Fitting a nanobody to a bacterial fructose phosphotransferase

A protein surface that mixes exposed hydrophobic side chains with charged ones poses a double problem. A binder must cover the nonpolar groups closely while supplying partners for any polar groups it takes out of water. The site considered here, formed mainly by helices and loops of a bacterial protein-N(pi)-phosphohistidine--D-fructose phosphotransferase, is such a surface. All structures and outcomes below are computed predictions, with no affinity measurements behind them.

Target sequence: MNILAITACPTGIAHTYMAAEQLERTGKQLGHTIKVETQGAMGLENRLTEEDIAHADALILAADIAVEGRDRFAALTRVVEVPVQAAIRNPAEIFARLEA

Starting nanobody (VHH): QVQLVESGGGMVQPGGSLRLSCAASGFTFRNYLMAWVRRAPGKGPEWVSTIGGETGTPYYADSVKGRFTISRDNAKNTLYLQMNSLKPEDTALYYCARLDYEVDDDGVTEIIYWGQGTQVTVSS

Predicted structure:
């Protein structure tokens, strides 16, 4: 699947980027194409473009706060929302929920 | 034991360039996110840039985008920061950091290992 993700954590300095690494690594290991936008201590990085969204099959929101620009994804129906720590602890379960 | 040794700091004029290096040992370097963090005089730490381990995905603070480039050489266990177009406000002690975590019954705990820092001074 073509999967998009957002990671966002207001309290952990590194949690945003650890979650992004785990989702990217695990998604590729499971045979997905994945792109992760981070909304963390260093601001917004790897912004998901309109083209990315148009080609996406699914969205993972691994965030402990309201994500910036969530309305961009209004047309996506396959969405999983989890705390940022879930993406660090058990990223494979998140992908399993998308495929269920 | 984890060791991180920074080098490459110094004094430069505004607009100049420096390349920082961080020699890592005591762990499997490619498995860990690495970061550069700076502390300016009288200020708290500022996260400058982070780079993924196996992914190599870089992240930058807005204040350094387009001027700084983070990179790593996993064969040499070395993290780099190429700093171009330096400004007086970039003056700081620059630390190499390894980002890690532990998972326990209560959740995920951040563990950050720090180097000693290397001084960058941009004279105005």
């Amino acid at each position: 699947m073509n999967i998009l993700a957002i990671t966002a954590c207001p309290t952990g300095i590194a949690h945003t980027y650890m979650a992004a690494e785990q989702l990217e690594r695990t998604g590729k290991q499971l045979g997905h194409t994945i792109k992760v936008e981070t909304q963390g201590a260093m601001g917004l990085e790897n912004r998901l473009t309109e083209e990315d969204i148009a080609h996406a099959d699914a969205l993972i929101l691994a965030a402990d706060i309201a994500v910036e620009g969530r309305d961009r994804f209004a047309a996506l129906t396959r969405v999983v929302e989890v705390p940022v720590q879930a993406a660090i602890r058990n990223p494979a379960e998140i992908f399993a929920r998308l495929e269920a | 034991q984890v060791q991180l040794v920074e080098s490459g700091g110094g004094m430069v004029q505004p607009g100049g360039s420096l390349r920082l290096s961080c020699a890592a040992s005591g762990f499997t370097f490619r498995n860990y996110l690495m970061a550069w963090v700076r502390r300016a005089p009288g200020k708290g730490p500022e996260w400058v840039s982070t780079i993924g381990g196996e992914t190599g995905t870089p992240y930058y603070a807005d204040s350094v985008k387009g001027r700084f480039t983070i990179s790593r050489d996993n064969a040499k266990n070395t993290l780099y920061l190429q700093m171009n177009s330096l400004k007086p406000e970039d003056t700081a002690l620059y630390y190499c950091a390894r980002l890690d975590y532990e998972v326990d019954d209560d959740g995920v705990t951040e563990i950050i290992y720090w180097g000693q820092g290397t001084q960058v001074t941009v004279s105005s």

Numbering is sequential along each chain and follows no antibody scheme. At the start, the binder's CDR1 and CDR2 loops meet the target helix bearing Tyr17 and Glu21, its framework touches target Met42 and Glu45, and CDR3 reaches the target's Gly12 to His15 and Gln85 to Arg89 segments. Each variant is made from, and compared with, the current lead, the best design so far.

Isoleucine in place of Thr50, in CDR2, ranks better than the starting design. Threonine rests against target Tyr17, whereas isoleucine reaches both Tyr17 and Met42. The added nonpolar contact probably outweighs a hydrogen bond lost between binder Glu110 and the backbone of target His15. The change is carried forward.

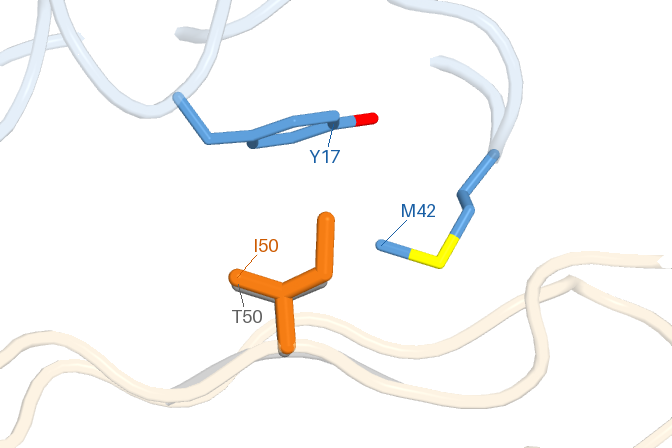
Isoleucine (orange) in place of Thr50 (gray), with target Tyr17 and Met42 (blue). Throughout, dashed lines are the polar contacts of just the one model drawn; the description keeps to bonds found in a majority of the models.

Phenylalanine in place of Tyr101, in CDR3, scores level with the current lead and is not adopted. Either ring lies against target Met18 and Ile88, suggesting that the hydroxyl contributes little.

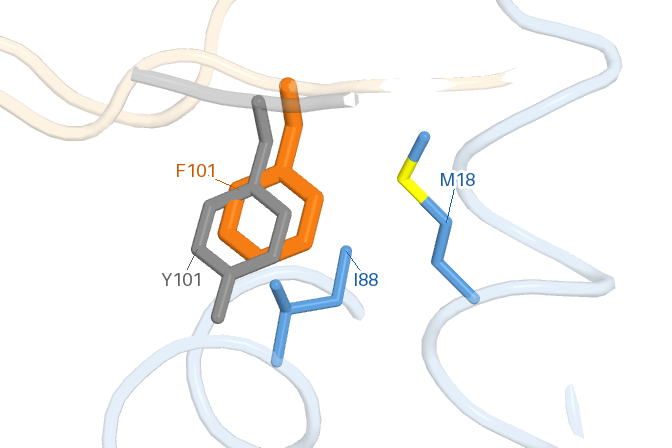
Phenylalanine in place of Tyr101, with target Met18 and Ile88.

Methionine in place of Thr55, glutamine in place of Asp106 and histidine in place of Gly107 together increase predicted affinity. In CDR2, Met55 hydrogen-bonds to target Glu21 through its backbone, where threonine used its hydroxyl, and extends to target Arg25. In CDR3, Gln106 gains a backbone hydrogen bond to target Arg89, while His107 only grazes the surface. The gain cannot be assigned to any one change, and all three are kept.

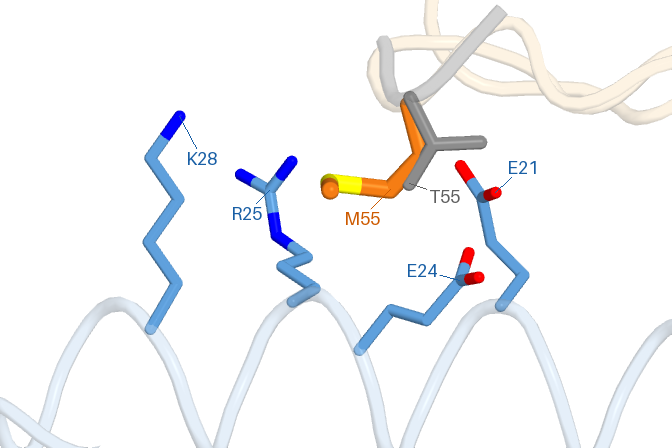
Methionine in place of Thr55, with target Glu21, Glu24, Arg25 and Lys28.

Tyrosine in place of Leu33, in CDR1, ranks far worse. Leucine fits among target Tyr17, Met18 and Glu21, and with tyrosine the binder cannot be placed reliably. The ring is probably too large for this space against the helix.

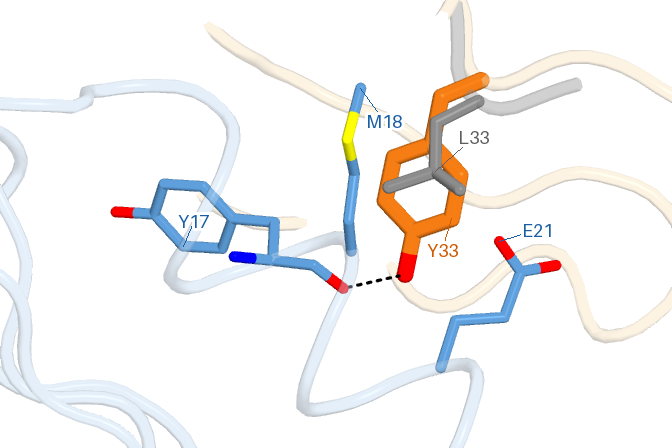
Tyrosine in place of Leu33, with target Tyr17, Met18 and Glu21.

Threonine in place of Ile50, a reversion, scores far below the current lead. Target Met42 loses contact with this position and with binder Tyr59, though it regains binder Ala61, and backbone hydrogen bonds to target Glu21 and Glu45 disappear. This supports the value of a nonpolar bridge between target Tyr17 and Met42.

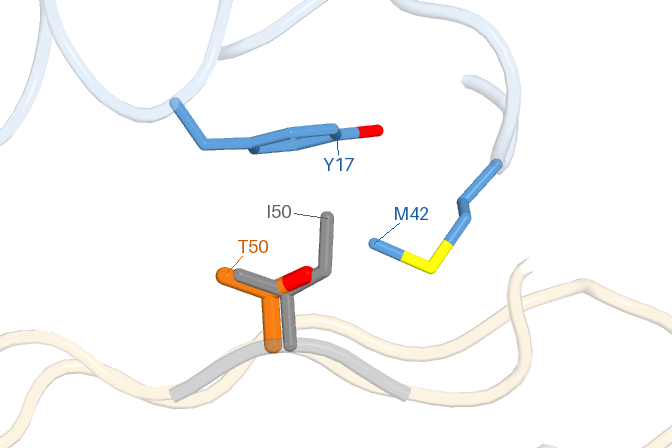
Threonine in place of Ile50, with target Tyr17 and Met42.

With leucine in place of Glu110, in CDR3, predicted affinity decreases sharply. Glutamate accepts hydrogen bonds from the backbone of target Ile13 and Ala14, at the start of a helix, where exposed amide groups welcome a negative charge. Leucine touches target Ala14 and Met18 but cannot satisfy those amides, the likely source of the penalty.

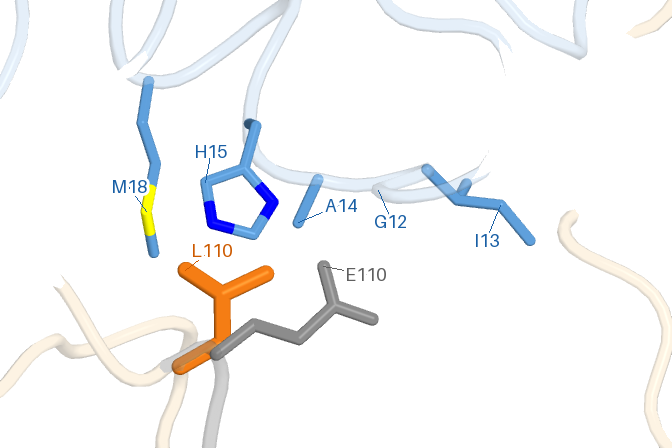
Leucine in place of Glu110, with target Gly12 to His15 and Met18.

Phenylalanine in place of Asp100, isoleucine in place of Val103 and histidine in place of Val108, all in CDR3, are together computed to be unfavorable. Phe100 hardly meets the target, and Ile103 broadens its contact. His108, however, lacks valine's packing against target Ile88 and Arg89 and its backbone hydrogen bond to target His15, while binder Gln106 loses its bond to Arg89. These losses may explain the result, but no change is isolated.

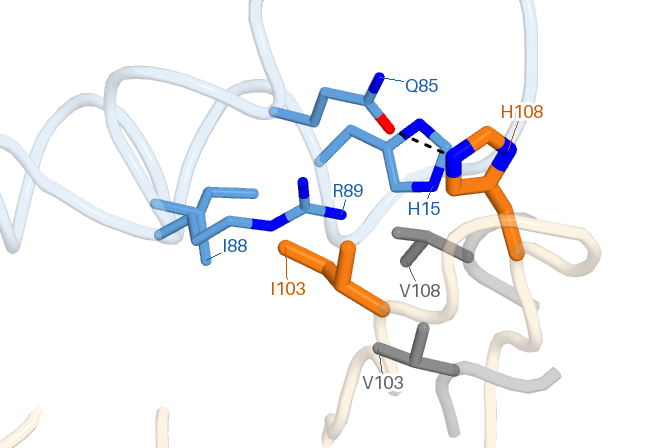
Histidine in place of Val108 and isoleucine in place of Val103, with target His15, Gln85, Ile88 and Arg89 and the old binder laid onto the new pose.

Leucine in place of Pro58, in CDR2, outperforms the current lead in silico and is carried forward. Both residues merely brush target Glu45, so direct contact does not explain the gain. Elsewhere, binder Glu54 settles against target Arg25 and binder Val108 leaves target Arg89. Removing proline's backbone constraint may let the loop adjust.

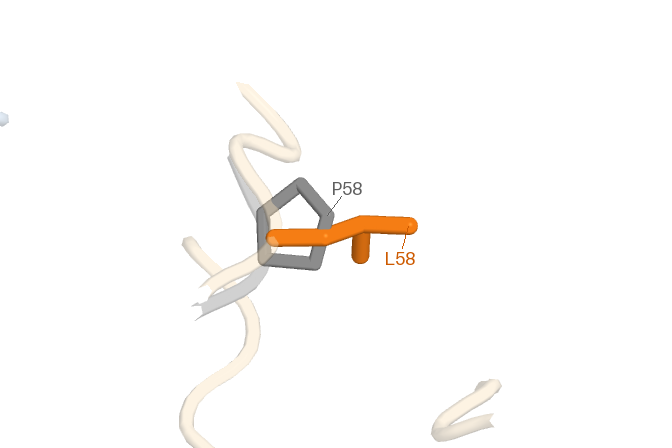
Leucine in place of Pro58, with no target residue near enough to draw.

Tyrosine in place of Leu33, now in this new lead, again ranks far worse. Leucine's contacts with target Tyr17 and Glu21 give way to a complex with no dependable arrangement. The repeat suggests that the crowding persists despite the change in CDR2.

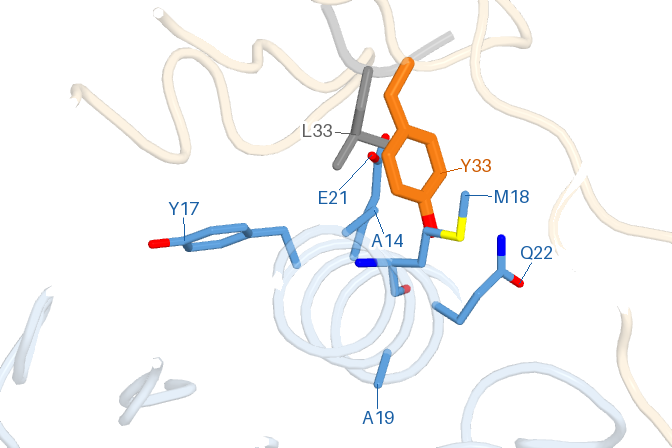
Tyrosine in place of Leu33, with target helix residues including Tyr17, Met18 and Glu21.

Isoleucine in place of Tyr59, in CDR2, is computed to be strongly unfavorable. Tyrosine spans target Tyr17, Thr38, Met42 and Glu45. The shorter isoleucine misses Thr38, and binder residues 54 and 55 lose their backbone hydrogen bonds to target Glu21, so the ring may help seat the whole loop.

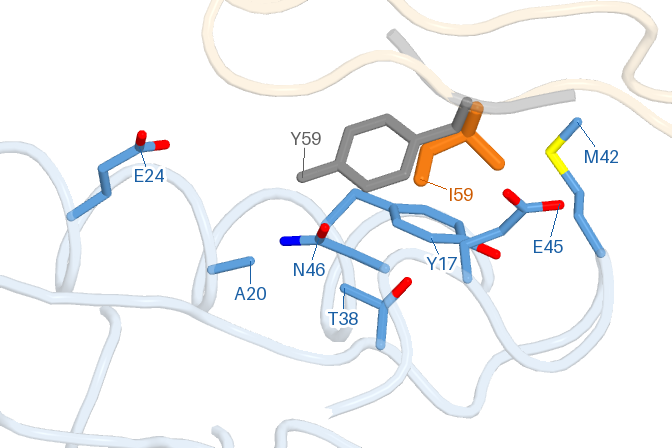
Isoleucine in place of Tyr59, with target residues including Tyr17, Thr38, Met42 and Glu45.

A variant with phenylalanine in place of Met55, aspartate in place of Gln106 and aspartate in place of Glu110 scores far below the current lead. Phe55 keeps only the contact with target Arg25, and Asp106 forfeits the hydrogen bonds to target Arg89. Asp110 still caps the helix and adds bonds to target His15, but binder Val108 loses its bond to target Gln85 and its contact with Ile88. The cost cannot be divided among the three changes.

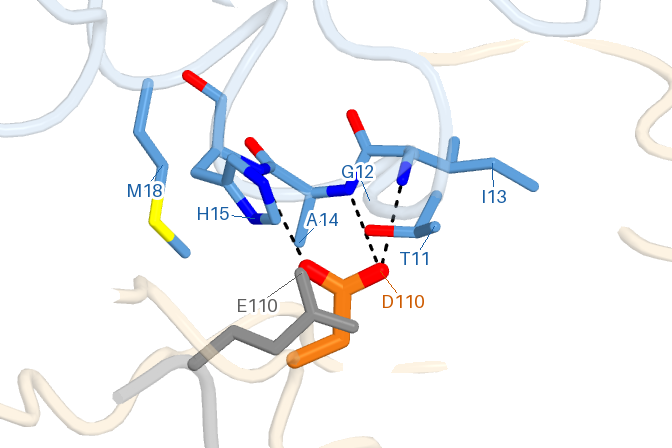
Aspartate in place of Glu110, with target Thr11 to His15 and Met18.

Tryptophan in place of Ile50 underperforms heavily in silico. Isoleucine fits against target Tyr17 and Met42, whereas tryptophan yields no trustworthy model of the complex. The indole probably overfills the space, so hydrophobicity alone seems insufficient.

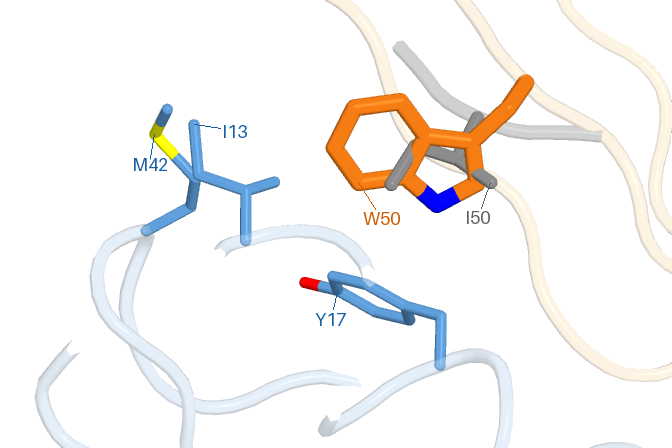
Tryptophan in place of Ile50, with target Ile13, Tyr17 and Met42.

Leucine in place of Ile50 leaves predicted affinity about unchanged, and isoleucine stays. Leucine makes the same bridge between target Tyr17 and Met42. Set beside threonine and tryptophan, it suggests that size and nonpolar character matter more here than the position of the branch.

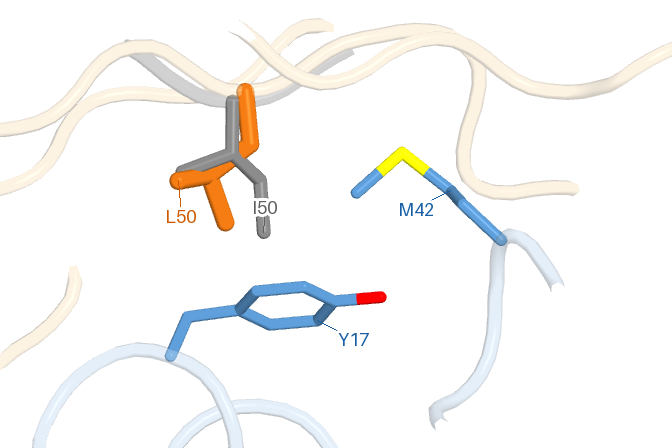
Leucine in place of Ile50, with target Tyr17 and Met42.

Threonine in place of Met55 ranks about even with the current lead, which keeps methionine. Threonine gives up contact with target Arg25 but bonds to target Glu21 through both hydroxyl and backbone, apparently a fair exchange. Methionine may therefore not have driven the earlier gain from three changes, although position 58 has changed since.

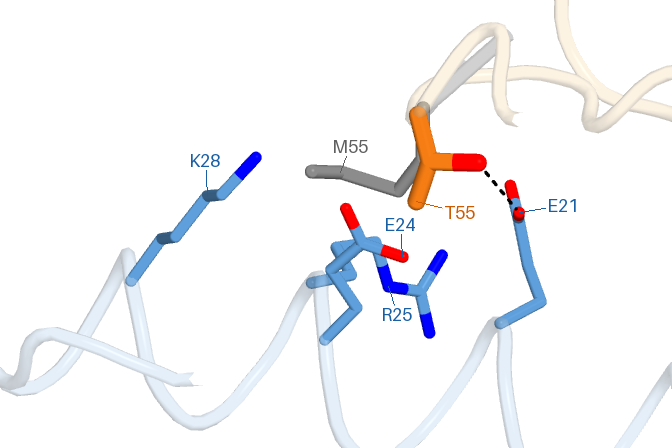
Threonine in place of Met55, with target Glu21, Glu24, Arg25 and Lys28.

With asparagine in place of Glu54, in CDR2, predicted affinity decreases greatly. In the current lead, glutamate forms a salt bridge with target Arg25 while its backbone bonds to target Glu21. The variant has no reliably predicted binding mode. Loss of the charge pair is a plausible cause, since asparagine is both neutral and shorter.

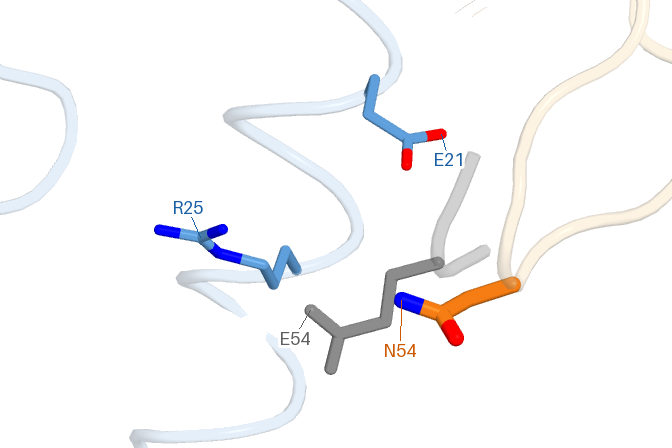
Asparagine in place of Glu54, laid onto the earlier design's pose, with target Glu21 and Arg25.

Arginine in place of Tyr59 ranks far worse. It keeps tyrosine's packing partners and adds a salt bridge to target Glu24 and hydrogen bonds to target Val36 and Thr38. Yet binder residues 54 and 55 lose their backbone bonds to target Glu21, and Glu54 no longer rests on target Arg25. The new polar contacts apparently fail to repay a disturbed loop and the cost of taking a charge out of water.

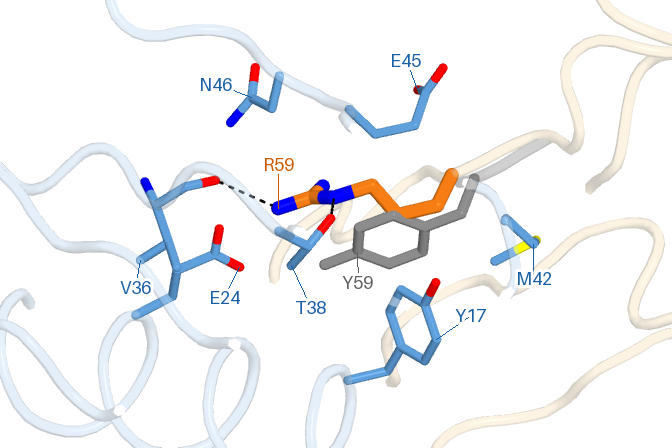
Arginine in place of Tyr59, with target residues including Glu24, Val36 and Thr38.

Threonine in place of Tyr59 also scores far below the current lead. It falls short of target Thr38, while binder Met55 loses packing against target Glu21 and binder Glu110 loses its bond to target Ile13. With nonpolar, charged and small polar replacements all disfavored, the broad aromatic side chain appears to be what suits this position.

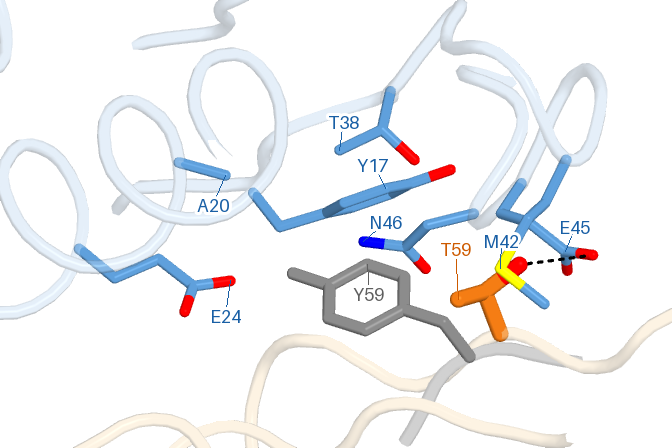
Threonine in place of Tyr59, with target residues including Tyr17, Thr38, Met42 and Glu45.

Asparagine in place of Gly52, in CDR2, is computed to be highly unfavorable. Glycine scarcely contacts target Glu21, and the variant cannot be positioned with confidence, so contacts offer no explanation. A side chain may crowd or reshape the adjoining turn, whose backbone holds that glutamate.

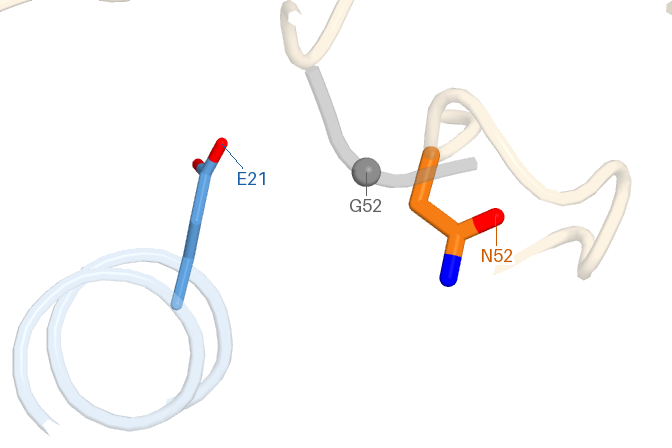
Asparagine in place of Gly52, with target Glu21.

Phenylalanine in place of Leu58, arginine in place of Tyr59 and isoleucine in place of Val108 together underperform by a wide margin in silico. Phe58 makes no lasting contact, and Ile108 keeps valine's interactions while adding target Arg89. Arg59 again pairs with target Glu24 as backbone bonds to target Glu21 vanish. Its effect alone could account for the result, leaving the other two changes unresolved.

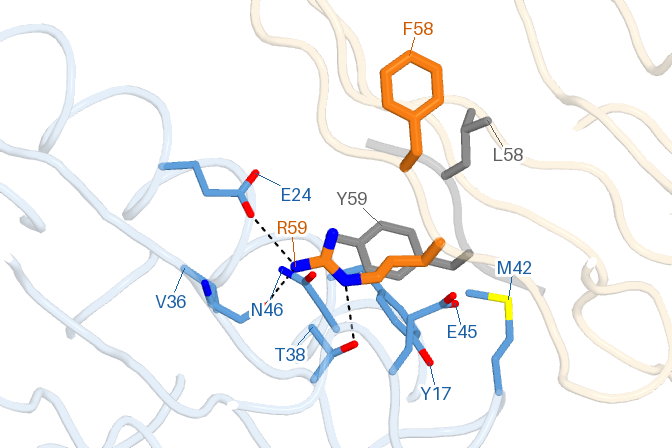
Arginine in place of Tyr59 and phenylalanine in place of Leu58, with target residues including Tyr17, Glu24, Thr38 and Glu45.

The best design overall carries Ile50, Met55, Leu58, Gln106 and His107. It ranks far better than the start, and its interface is predicted with confidence.

Final sequence: QVQLVESGGGMVQPGGSLRLSCAASGFTFRNYLMAWVRRAPGKGPEWVSIIGGEMGTLYYADSVKGRFTISRDNAKNTLYLQMNSLKPEDTALYYCARLDYEVDDQHVTEIIYWGQGTQVTVSS

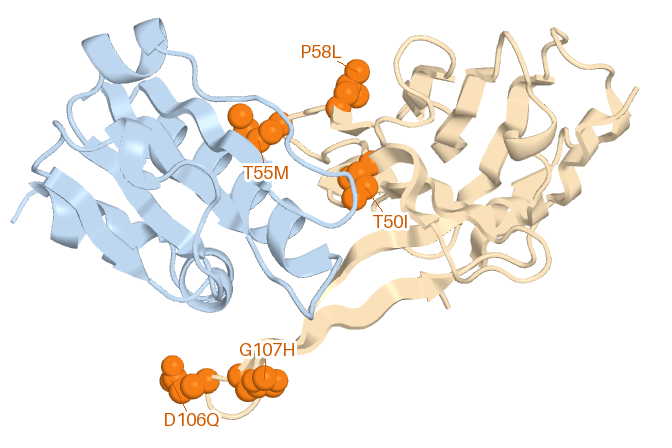
The final complex, with the target pale blue, the binder pale orange and the side chains that differ from the start as orange spheres.

The predictions favor a closely sized hydrophobic center on the binder: leucine at 33, isoleucine or leucine at 50 and tyrosine at 59, which with Trp47 cover target Tyr17 and Met42. Either tyrosine or phenylalanine serves at 101. Around this center they favor specific polar partners, with binder Glu110 capping the target helix, Glu54 pairing with target Arg25, and the backbone following Gly52 holding target Glu21. Binder position 55 accepts methionine or threonine, and leucine is preferred to proline at 58. Binder Gln106 and Val108 engage target Arg89 and Gln85, though their support comes only from combined changes. The things to avoid are large rings at 33 or 50, a small polar residue at 50, neutral replacements at 54 or 110, added bulk at 52, and exchanging the ring at 59, even for a residue that makes more contacts.